User: What is the target, and where is its site?

Advisor: It is an Hpt domain-containing protein from Bacteroides, possibly just one domain of it. The site spans several helices and loop residues. All structures and binding outcomes here come from computation, not measurement.

User: Here are the target and the starting antibody Fv, numbered sequentially along each chain.

Target: MKEKLQTVGVKYDEVLKRFMGKEDFYLRMLKKFLDDKNYEGLKAAVAEKRWTDAFTFAHTVKGLCGNLGLDGILEYVAPLTDEVRSEPYDEEKIMDYMEQVARMYEETREVILSL

Starting design: VH: EVQLVESGGGLIQPGGSLRLSCAASGLTSEDALMSWVRQAPGKGLEWVSVISDEETYGYADSVKGRFTISRDNSKNTLYLQMNSLRAEDTAVYYCARHDSDYQSWGQGTLVTVSS VL: DIQMTQSPSSLSASVGDRVTITCQASQDMLILLNWYQQKPGKAPKLLIYDDYKLATGVPSRFSGSGSGTDFTFTISSLQPEDIATYYCQQSAFKDWTFGQGTRLEIK

Here is the predicted structure of the unmutated complex.
Amino acid sequence: MKEKLQTVGVKYDEVLKRFMGKEDFYLRMLKKFLDDKNYEGLKAAVAEKRWTDAFTFAHTVKGLCGNLGLDGILEYVAPLTDEVRSEPYDEEKIMDYMEQVARMYEETREVILSL
Amino acid sequence: EVQLVESGGGLIQPGGSLRLSCAASGLTSEDALMSWVRQAPGKGLEWVSVISDEETYGYADSVKGRFTISRDNSKNTLYLQMNSLRAEDTAVYYCARHDSDYQSWGQGTLVTVSS
Amino acid sequence: DIQMTQSPSSLSASVGDRVTITCQASQDMLILLNWYQQKPGKAPKLLIYDDYKLATGVPSRFSGSGSGTDFTFTISSLQPEDIATYYCQQSAFKDWTFGQGTRLEIK
């Protein structure tokens, strides 16, 4: 569990303290993150250039990743959140960050499902 | 089955201190989460504190700085040290042991804070 | 702190009725929601854990559903022994919070 999660940027010992030191509790929360609708909302909002919605979803995904210690996703969703916060919108940067968020999300998903 | 028995409740003046104990019997695990939950007369349930088998614990805002949760695994006993008691702390105090699909609860001990 | 708001605060229903109680979290964050039954003078009893999973020994007429901020507890066919107060409870990290409770009575 620890070694696999570290491959996607999780600082395992640090984050586990937030979950009462309970690996099973952390795993249940990681699996619930995969069912959370904010990531799919973010993808759809960016694809449809709905920037106000994109900010709301990105900000929520950023918060969830911070709480779960998902630094691999956080590295890209944090600057994505900044780019969609307000005008002017740099659509090339937004699309590039969204692509990296999607890549890290899928890698993270595969790791979580393998646990 | 795990059985839990609370003790140490009673009448105390505001500003006083009291220590509650929760003795566990039956098959117990050092890594089970233990908690205190209180219920004022005629009111709903209020979480007070939770502890892991390590230095990981949490408190409700209403008791932070006044109450201290601890456990002694050699005696299978959970403690709640209550200092600077207030009238609002008057309640039945339950201890509970948490396994994911199962919980054990004591029958409670009454704490009355009154002049 | 996350606040949990239950609705309704009380209700009356007939034996055999479908009963629904809702619980809403004040923030959209990952939580695991439990449901409890408490009879007068007794300790609470866990019915549902992790949003929808039945606790050990709990009859299948009890169910839970929901996600995000909105959660629902259902009794599919109310029985006389189901007279109690019901509580939702979130467990996120180190911050555990109960709803205000819903008192259920039989007509």

What do heavy-chain p.Asp31Glu and p.Ser52Asp do to affinity?

Advisor: They sharply lower predicted affinity. Asp31's backbone hydrogen-bonds to target Lys22, while Ser52, in CDR-H2, hydrogen-bonds to target Met20's backbone. The variant has no reliable pose, but a carboxylate may sit badly beside that greasy methionine.

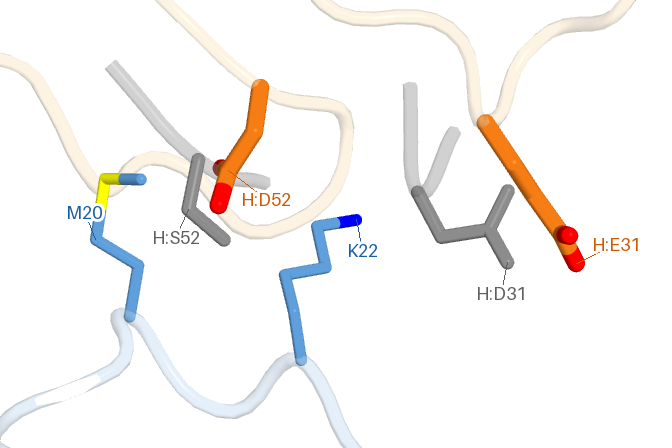
Heavy-chain p.Ser52Asp and p.Asp31Glu near target Met20 and Lys22, with old side chains gray, new ones orange and target residues blue. Dashes in these pictures mark polar contacts in a single prediction; the text follows the consensus of the predictions, so the two can differ.

User: Can you tell me whether heavy-chain p.Asp31Gln with p.Ser52Lys damages the interface?

Advisor: Yes, predicted binding suffers. No dependable pose shows what replaces the same hydrogen bonds. Lysine might crowd target Met20 or repel Lys22.

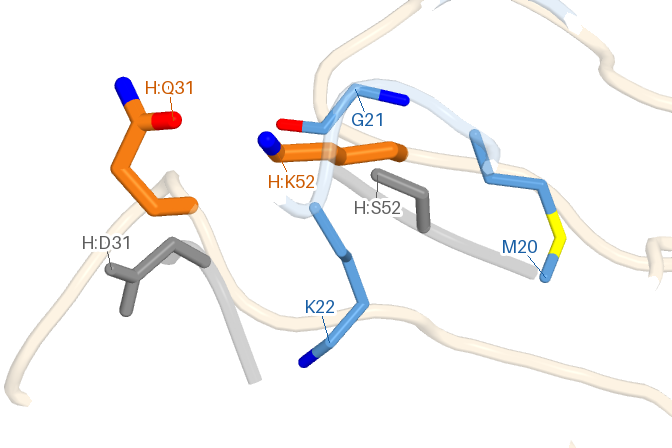
Heavy-chain p.Ser52Lys and p.Asp31Gln near target Met20 and Lys22.

User: Do light-chain p.Leu30Gly, p.Phe93Pro and p.Asp95Ser strengthen or weaken binding?

Advisor: They are predicted to weaken it greatly. In the incumbent, the best design so far, Leu30 lies against target Lys32, Phe33, Leu64 and Leu68, and Phe93 against Phe19 and Asn67. Asp95 has no lasting contact. The variant's placement is uncertain, so the cause is unresolved.

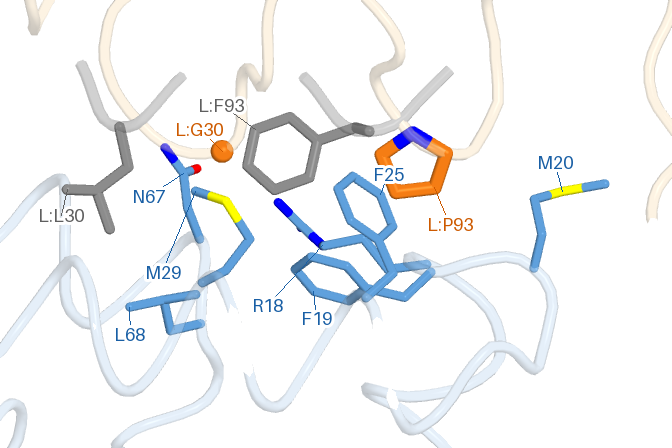
Light-chain p.Phe93Pro and p.Leu30Gly near target Phe19, Asn67 and Leu68.

User: What do heavy-chain p.Gly58Asn and light-chain p.Ser91Glu and p.Phe93Pro do?

Advisor: They raise predicted affinity, making this design the incumbent. In CDR-L3, Ser91 only grazes target Phe25, whereas Glu91 forms a salt bridge with Arg28, a plausible source of the gain. Pro93 keeps target Phe19 but loses Asn67. Asn58 newly brushes target Met20, which light-chain Lys94 leaves.

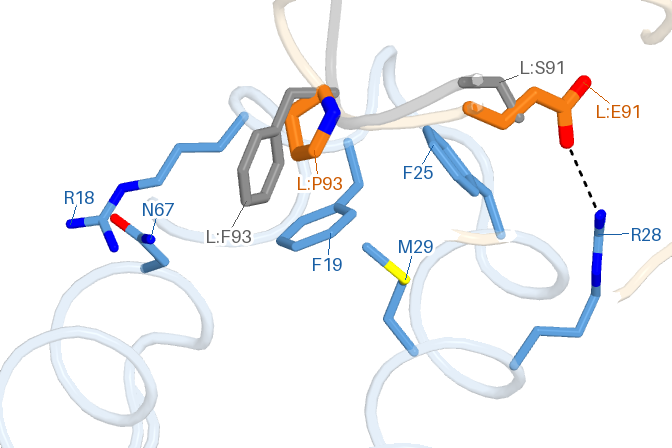
Light-chain p.Phe93Pro and p.Ser91Glu near target Phe19, Phe25 and Arg28.

User: Do heavy-chain p.Thr56Met and light-chain p.Ile31Phe damage the interface?

Advisor: No, binding likely benefits in the model, and both carry forward. Thr56 skims target Met20, while the longer, nonpolar Met56 nestles against it, perhaps burying more surface. Phe31 retains the backbone hydrogen bond to target Lys32. Light-chain Asp28 gains a hydrogen bond to target Asn38 while nearing the like-charged Asp36, and Glu91's salt bridge disappears.

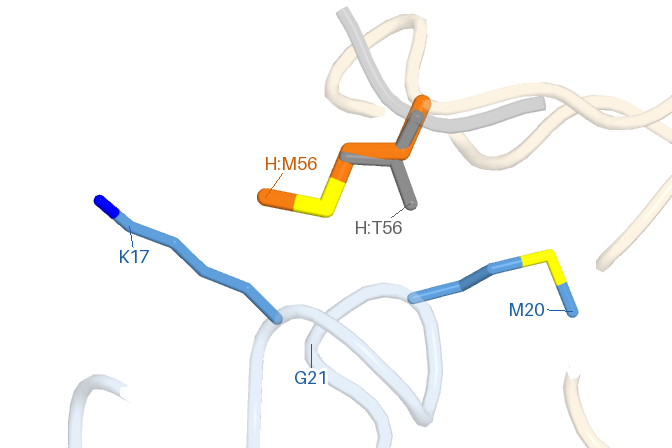
Heavy-chain p.Thr56Met near target Met20.

User: Do heavy-chain p.Glu30Ser and light-chain p.Leu30Gly strengthen or weaken binding?

Advisor: They are predicted to strengthen it, giving a new incumbent. Neither heavy-chain side chain engages the target. Leu30 rests on target Met29, Lys32, Phe33 and Leu68, while Gly30 just brushes Met29 and Leu64. However, light-chain Met29 gains a backbone hydrogen bond to target Asn67, and Pro93 reaches Arg18. Glycine may let CDR-L1 settle differently.

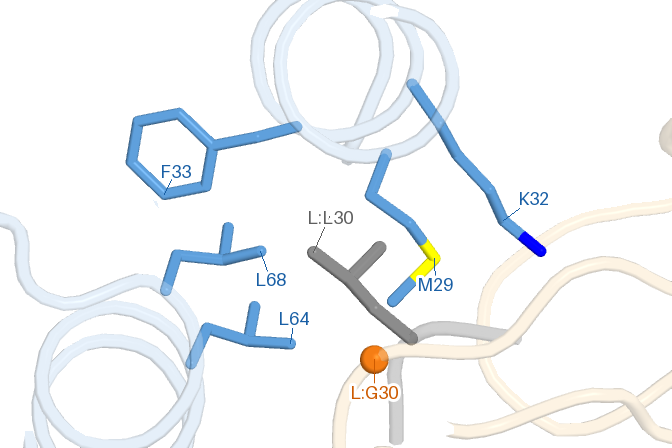
Light-chain p.Leu30Gly near target Met29, Phe33 and Leu64.

User: How do heavy-chain p.Ser52Thr and light-chain p.Tyr52Ser affect affinity?

Advisor: Predicted affinity falls steeply. Heavy-chain Ser52 now only grazes target Met20 and Lys22. Thr52 presses against Met20, but heavy-chain Leu33 loses that contact, suggesting displacement. Light-chain Pro93 leaves target Arg18 and joins Glu91 against Phe25. Light-chain position 52 stays uninvolved.

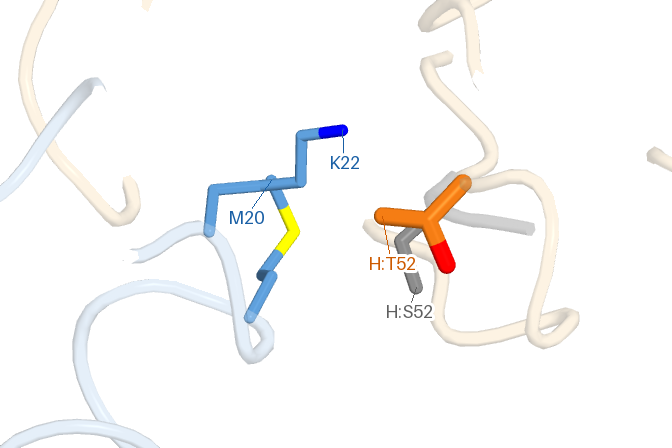
Heavy-chain p.Ser52Thr near target Met20 and Lys22.

User: Would light-chain p.Asp28Ser with p.Asp50Asn harm the interface?

Advisor: Yes, predicted binding suffers badly. Ser28 keeps the hydrogen bond to target Asn38 and removes the repulsion with Asp36, but loses Thr60. In CDR-L2, neutral Asn50 touches target Arg28 without Asp50's salt bridge, probably a costly exchange. The backbone bond to target Asn67 also goes.

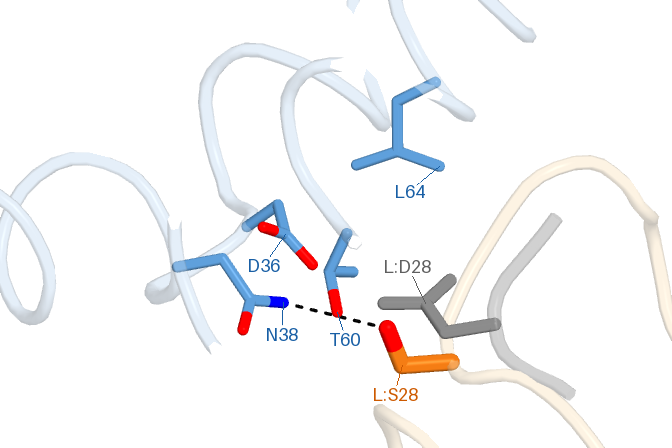
Light-chain p.Asp28Ser near target Asp36, Asn38 and Thr60.

User: Is binding stronger or weaker with heavy-chain p.Ser52Thr and p.Glu54Lys plus light-chain p.Met29Val?

Advisor: It is predicted to be much weaker, with no trustworthy pose. Glu54 has no stable contact to lose. Branched side chains might crowd target Met20 at position 52, or disturb the backbone bond from position 29 to target Asn67.

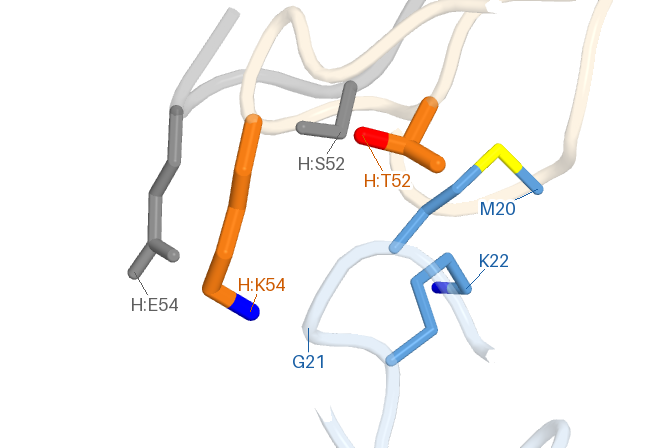
Heavy-chain p.Ser52Thr and p.Glu54Lys near target Met20 and Lys22.

User: What do heavy-chain p.Ser52His and light-chain p.Asp50Tyr and p.Asp51Ser do?

Advisor: They lower predicted affinity drastically, leaving the pose unresolved. Asp50 and Asp51 pair with target Arg28 and Lys32, and neutral replacements cannot form those salt bridges. Histidine also adds bulk near target Met20.

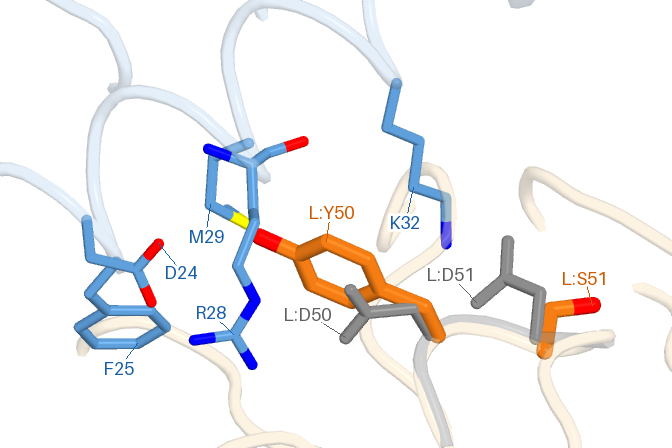
Light-chain p.Asp50Tyr and p.Asp51Ser near target Arg28 and Lys32, overlaid on the earlier design's pose.

User: Do light-chain p.Leu32Phe and p.Asp50Tyr damage the interface?

Advisor: Yes, severely, according to the prediction. Leu32 fits against target Phe25, Arg28, Met29 and Lys32, and Asp50 pairs with Arg28. No credible pose emerges, but the rings may crowd this patch while removing a complementary charge.

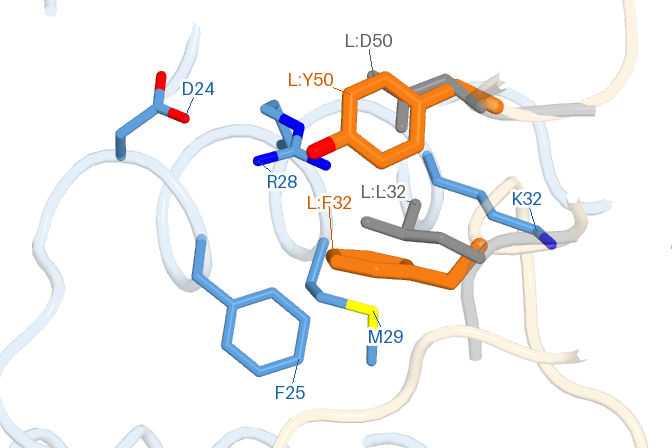
Light-chain p.Leu32Phe and p.Asp50Tyr near target Phe25 and Arg28, overlaid on the earlier design's pose.

User: Do heavy-chain p.Met56Phe and light-chain p.Asp28Leu strengthen or weaken binding?

Advisor: They are predicted to weaken it greatly. Phe56 still meets target Met20, but heavy-chain Val50 no longer does. Leu28 lies against target Thr60 and Leu64, without the Asn38 hydrogen bond. Light-chain Glu91 regains its salt bridge, which apparently cannot offset losing that bond, the backbone bond to target Asn67 and heavy-chain Asp53's pairing with Lys22.

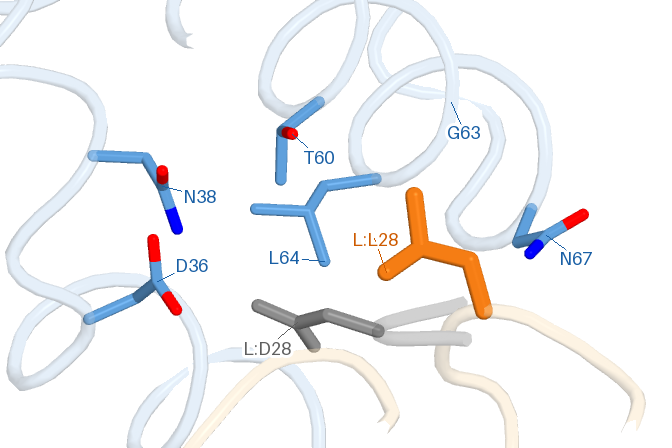
Light-chain p.Asp28Leu near target Asn38, Thr60 and Leu64.

User: What do light-chain p.Leu32Phe, p.Ala92Gly and p.Asp95Ser do to affinity?

Advisor: They lower it in the prediction. Phe32 keeps leucine's partners, position 92 still skims target Phe25, and position 95 remains uninvolved. Light-chain Asp51 loses packing against target Lys32, while heavy-chain Ser52 regains its bond to Met20. These shifts do not clearly explain the decline.

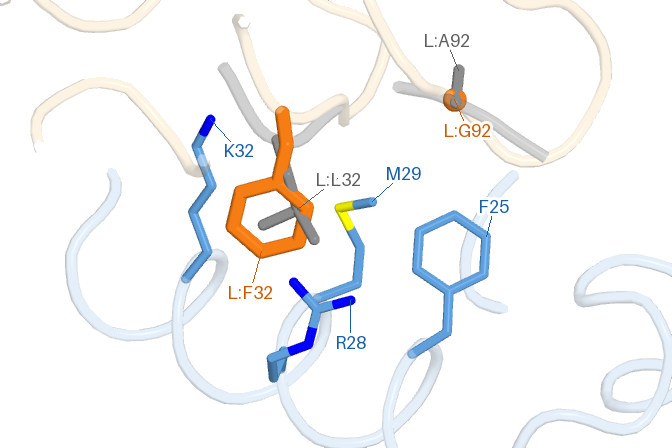
Light-chain p.Leu32Phe and p.Ala92Gly near target Phe25, Met29 and Lys32.

User: Would light-chain p.Asp50Trp with p.Ala92Ile hurt the interface?

Advisor: Yes, predicted binding suffers heavily, and the variant cannot be placed reliably. Tryptophan cannot replace the salt bridge to target Arg28, and isoleucine may be too bulky where alanine grazes Phe25.

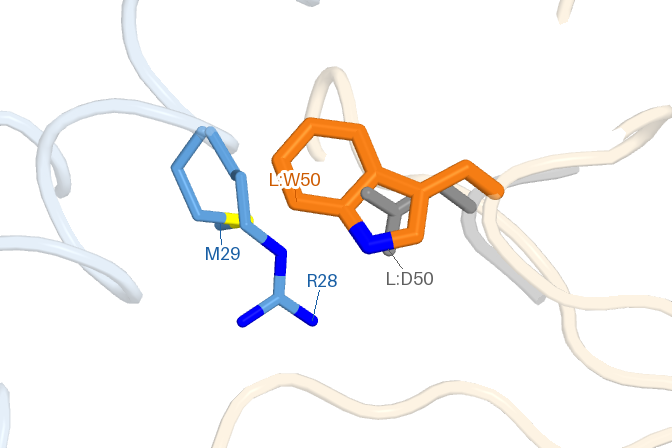
Light-chain p.Asp50Trp near target Arg28 and Met29, overlaid on the earlier design's pose.

User: Is binding stronger or weaker with light-chain p.Asp50Glu and p.Pro93Leu?

Advisor: It is predicted to be far weaker. Yet Glu50 preserves the salt bridge to target Arg28, and Leu93 keeps Arg18 and Phe19 while adding Asn67. Only light-chain Asp51's packing against target Lys32 goes. Contacts explain little here; aspartate's shorter reach or proline's rigidity may matter.

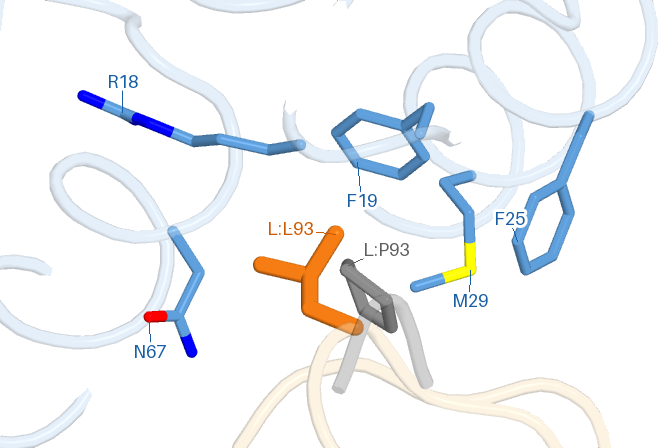
Light-chain p.Pro93Leu near target Arg18, Phe19 and Asn67.

User: What do heavy-chain p.Asp31Lys and p.Asp53Ser do?

Advisor: They reduce predicted affinity. Lys31 keeps the backbone hydrogen bond to target Lys22, but Ser53 loses the salt bridge and disengages. A more positive surface probably suits that lysine less well.

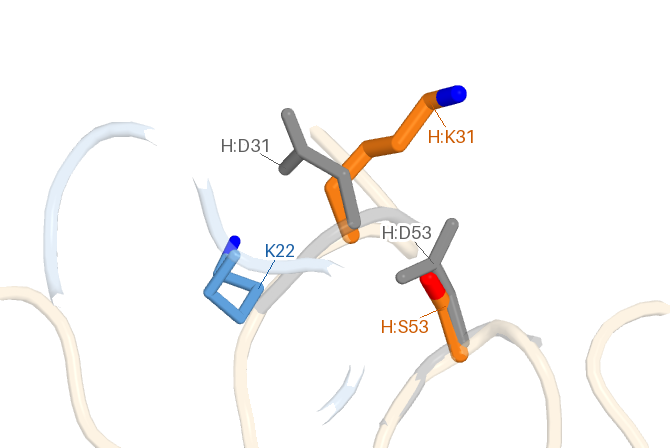
Heavy-chain p.Asp31Lys and p.Asp53Ser near target Lys22.

User: Do heavy-chain p.Asp31Asn and p.Leu33Gly damage the interface?

Advisor: Yes, predicted binding drops sharply. Asn31 loses the bond to target Lys22, and Gly33 gives up leucine's packing against Met20 and Lys22. Heavy-chain Asp53's salt bridge and light-chain Asp28's hydrogen bond also vanish, despite new contacts elsewhere. Leucine may brace this part of the interface.

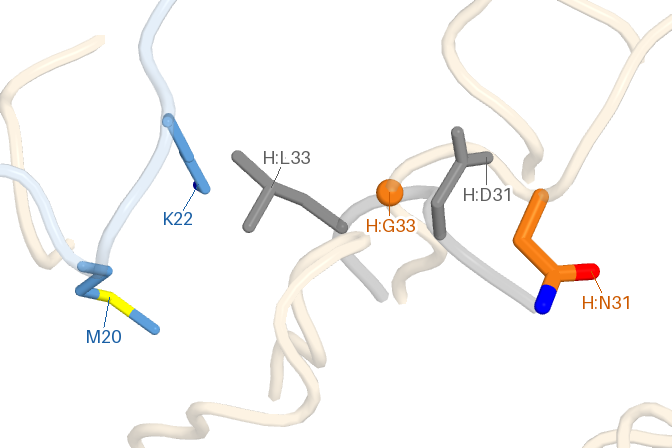
Heavy-chain p.Leu33Gly and p.Asp31Asn near target Met20 and Lys22.

User: Which design is best overall?

Advisor: The incumbent carries heavy-chain p.Glu30Ser, p.Thr56Met and p.Gly58Asn with light-chain p.Leu30Gly, p.Ile31Phe, p.Ser91Glu and p.Phe93Pro. Its predicted binding is far better than the starting design's, with moderate confidence in the interface.

Final design: VH: EVQLVESGGGLIQPGGSLRLSCAASGLTSSDALMSWVRQAPGKGLEWVSVISDEEMYNYADSVKGRFTISRDNSKNTLYLQMNSLRAEDTAVYYCARHDSDYQSWGQGTLVTVSS VL: DIQMTQSPSSLSASVGDRVTITCQASQDMGFLLNWYQQKPGKAPKLLIYDDYKLATGVPSRFSGSGSGTDFTFTISSLQPEDIATYYCQQEAPKDWTFGQGTRLEIK

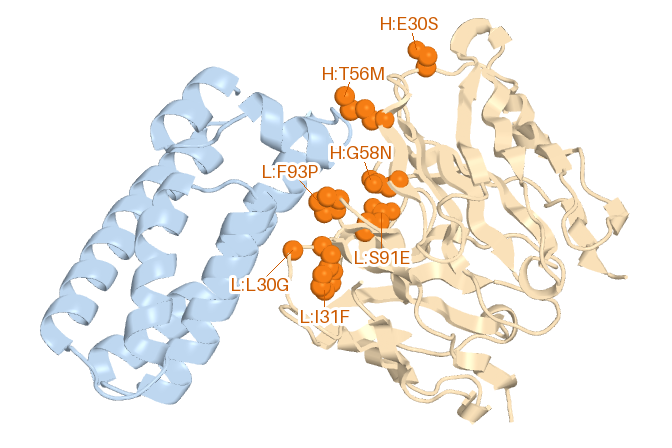
The whole final complex, with the target pale blue, the binder pale orange and side chains that differ from the start as orange spheres.

User: What does this target want from a binder?

Advisor: The mutations come in groups, so individual roles are inferred. The predictions favor acidic partners for the target's basic residues: heavy-chain Asp53 for Lys22, and light-chain Asp50 and Asp51 for Arg28 and Lys32.

They favor aliphatic heavy-chain Leu33, Val50 and Met56 around target Met20, with a small serine at heavy-chain 52. On the light chain, they favor Leu32 against target Phe25 and Met29, Pro93 against Arg18 and Phe19, Asp28 bonding to Asn38, and glycine at 30. Backbone hydrogen bonds from heavy-chain 31 and light-chain 29 and 31 complete the interface.

They disfavor designs that enlarge heavy-chain Ser52, strip heavy-chain Leu33, put an aromatic ring at light-chain 32 or replace light-chain Asp50, even with glutamate.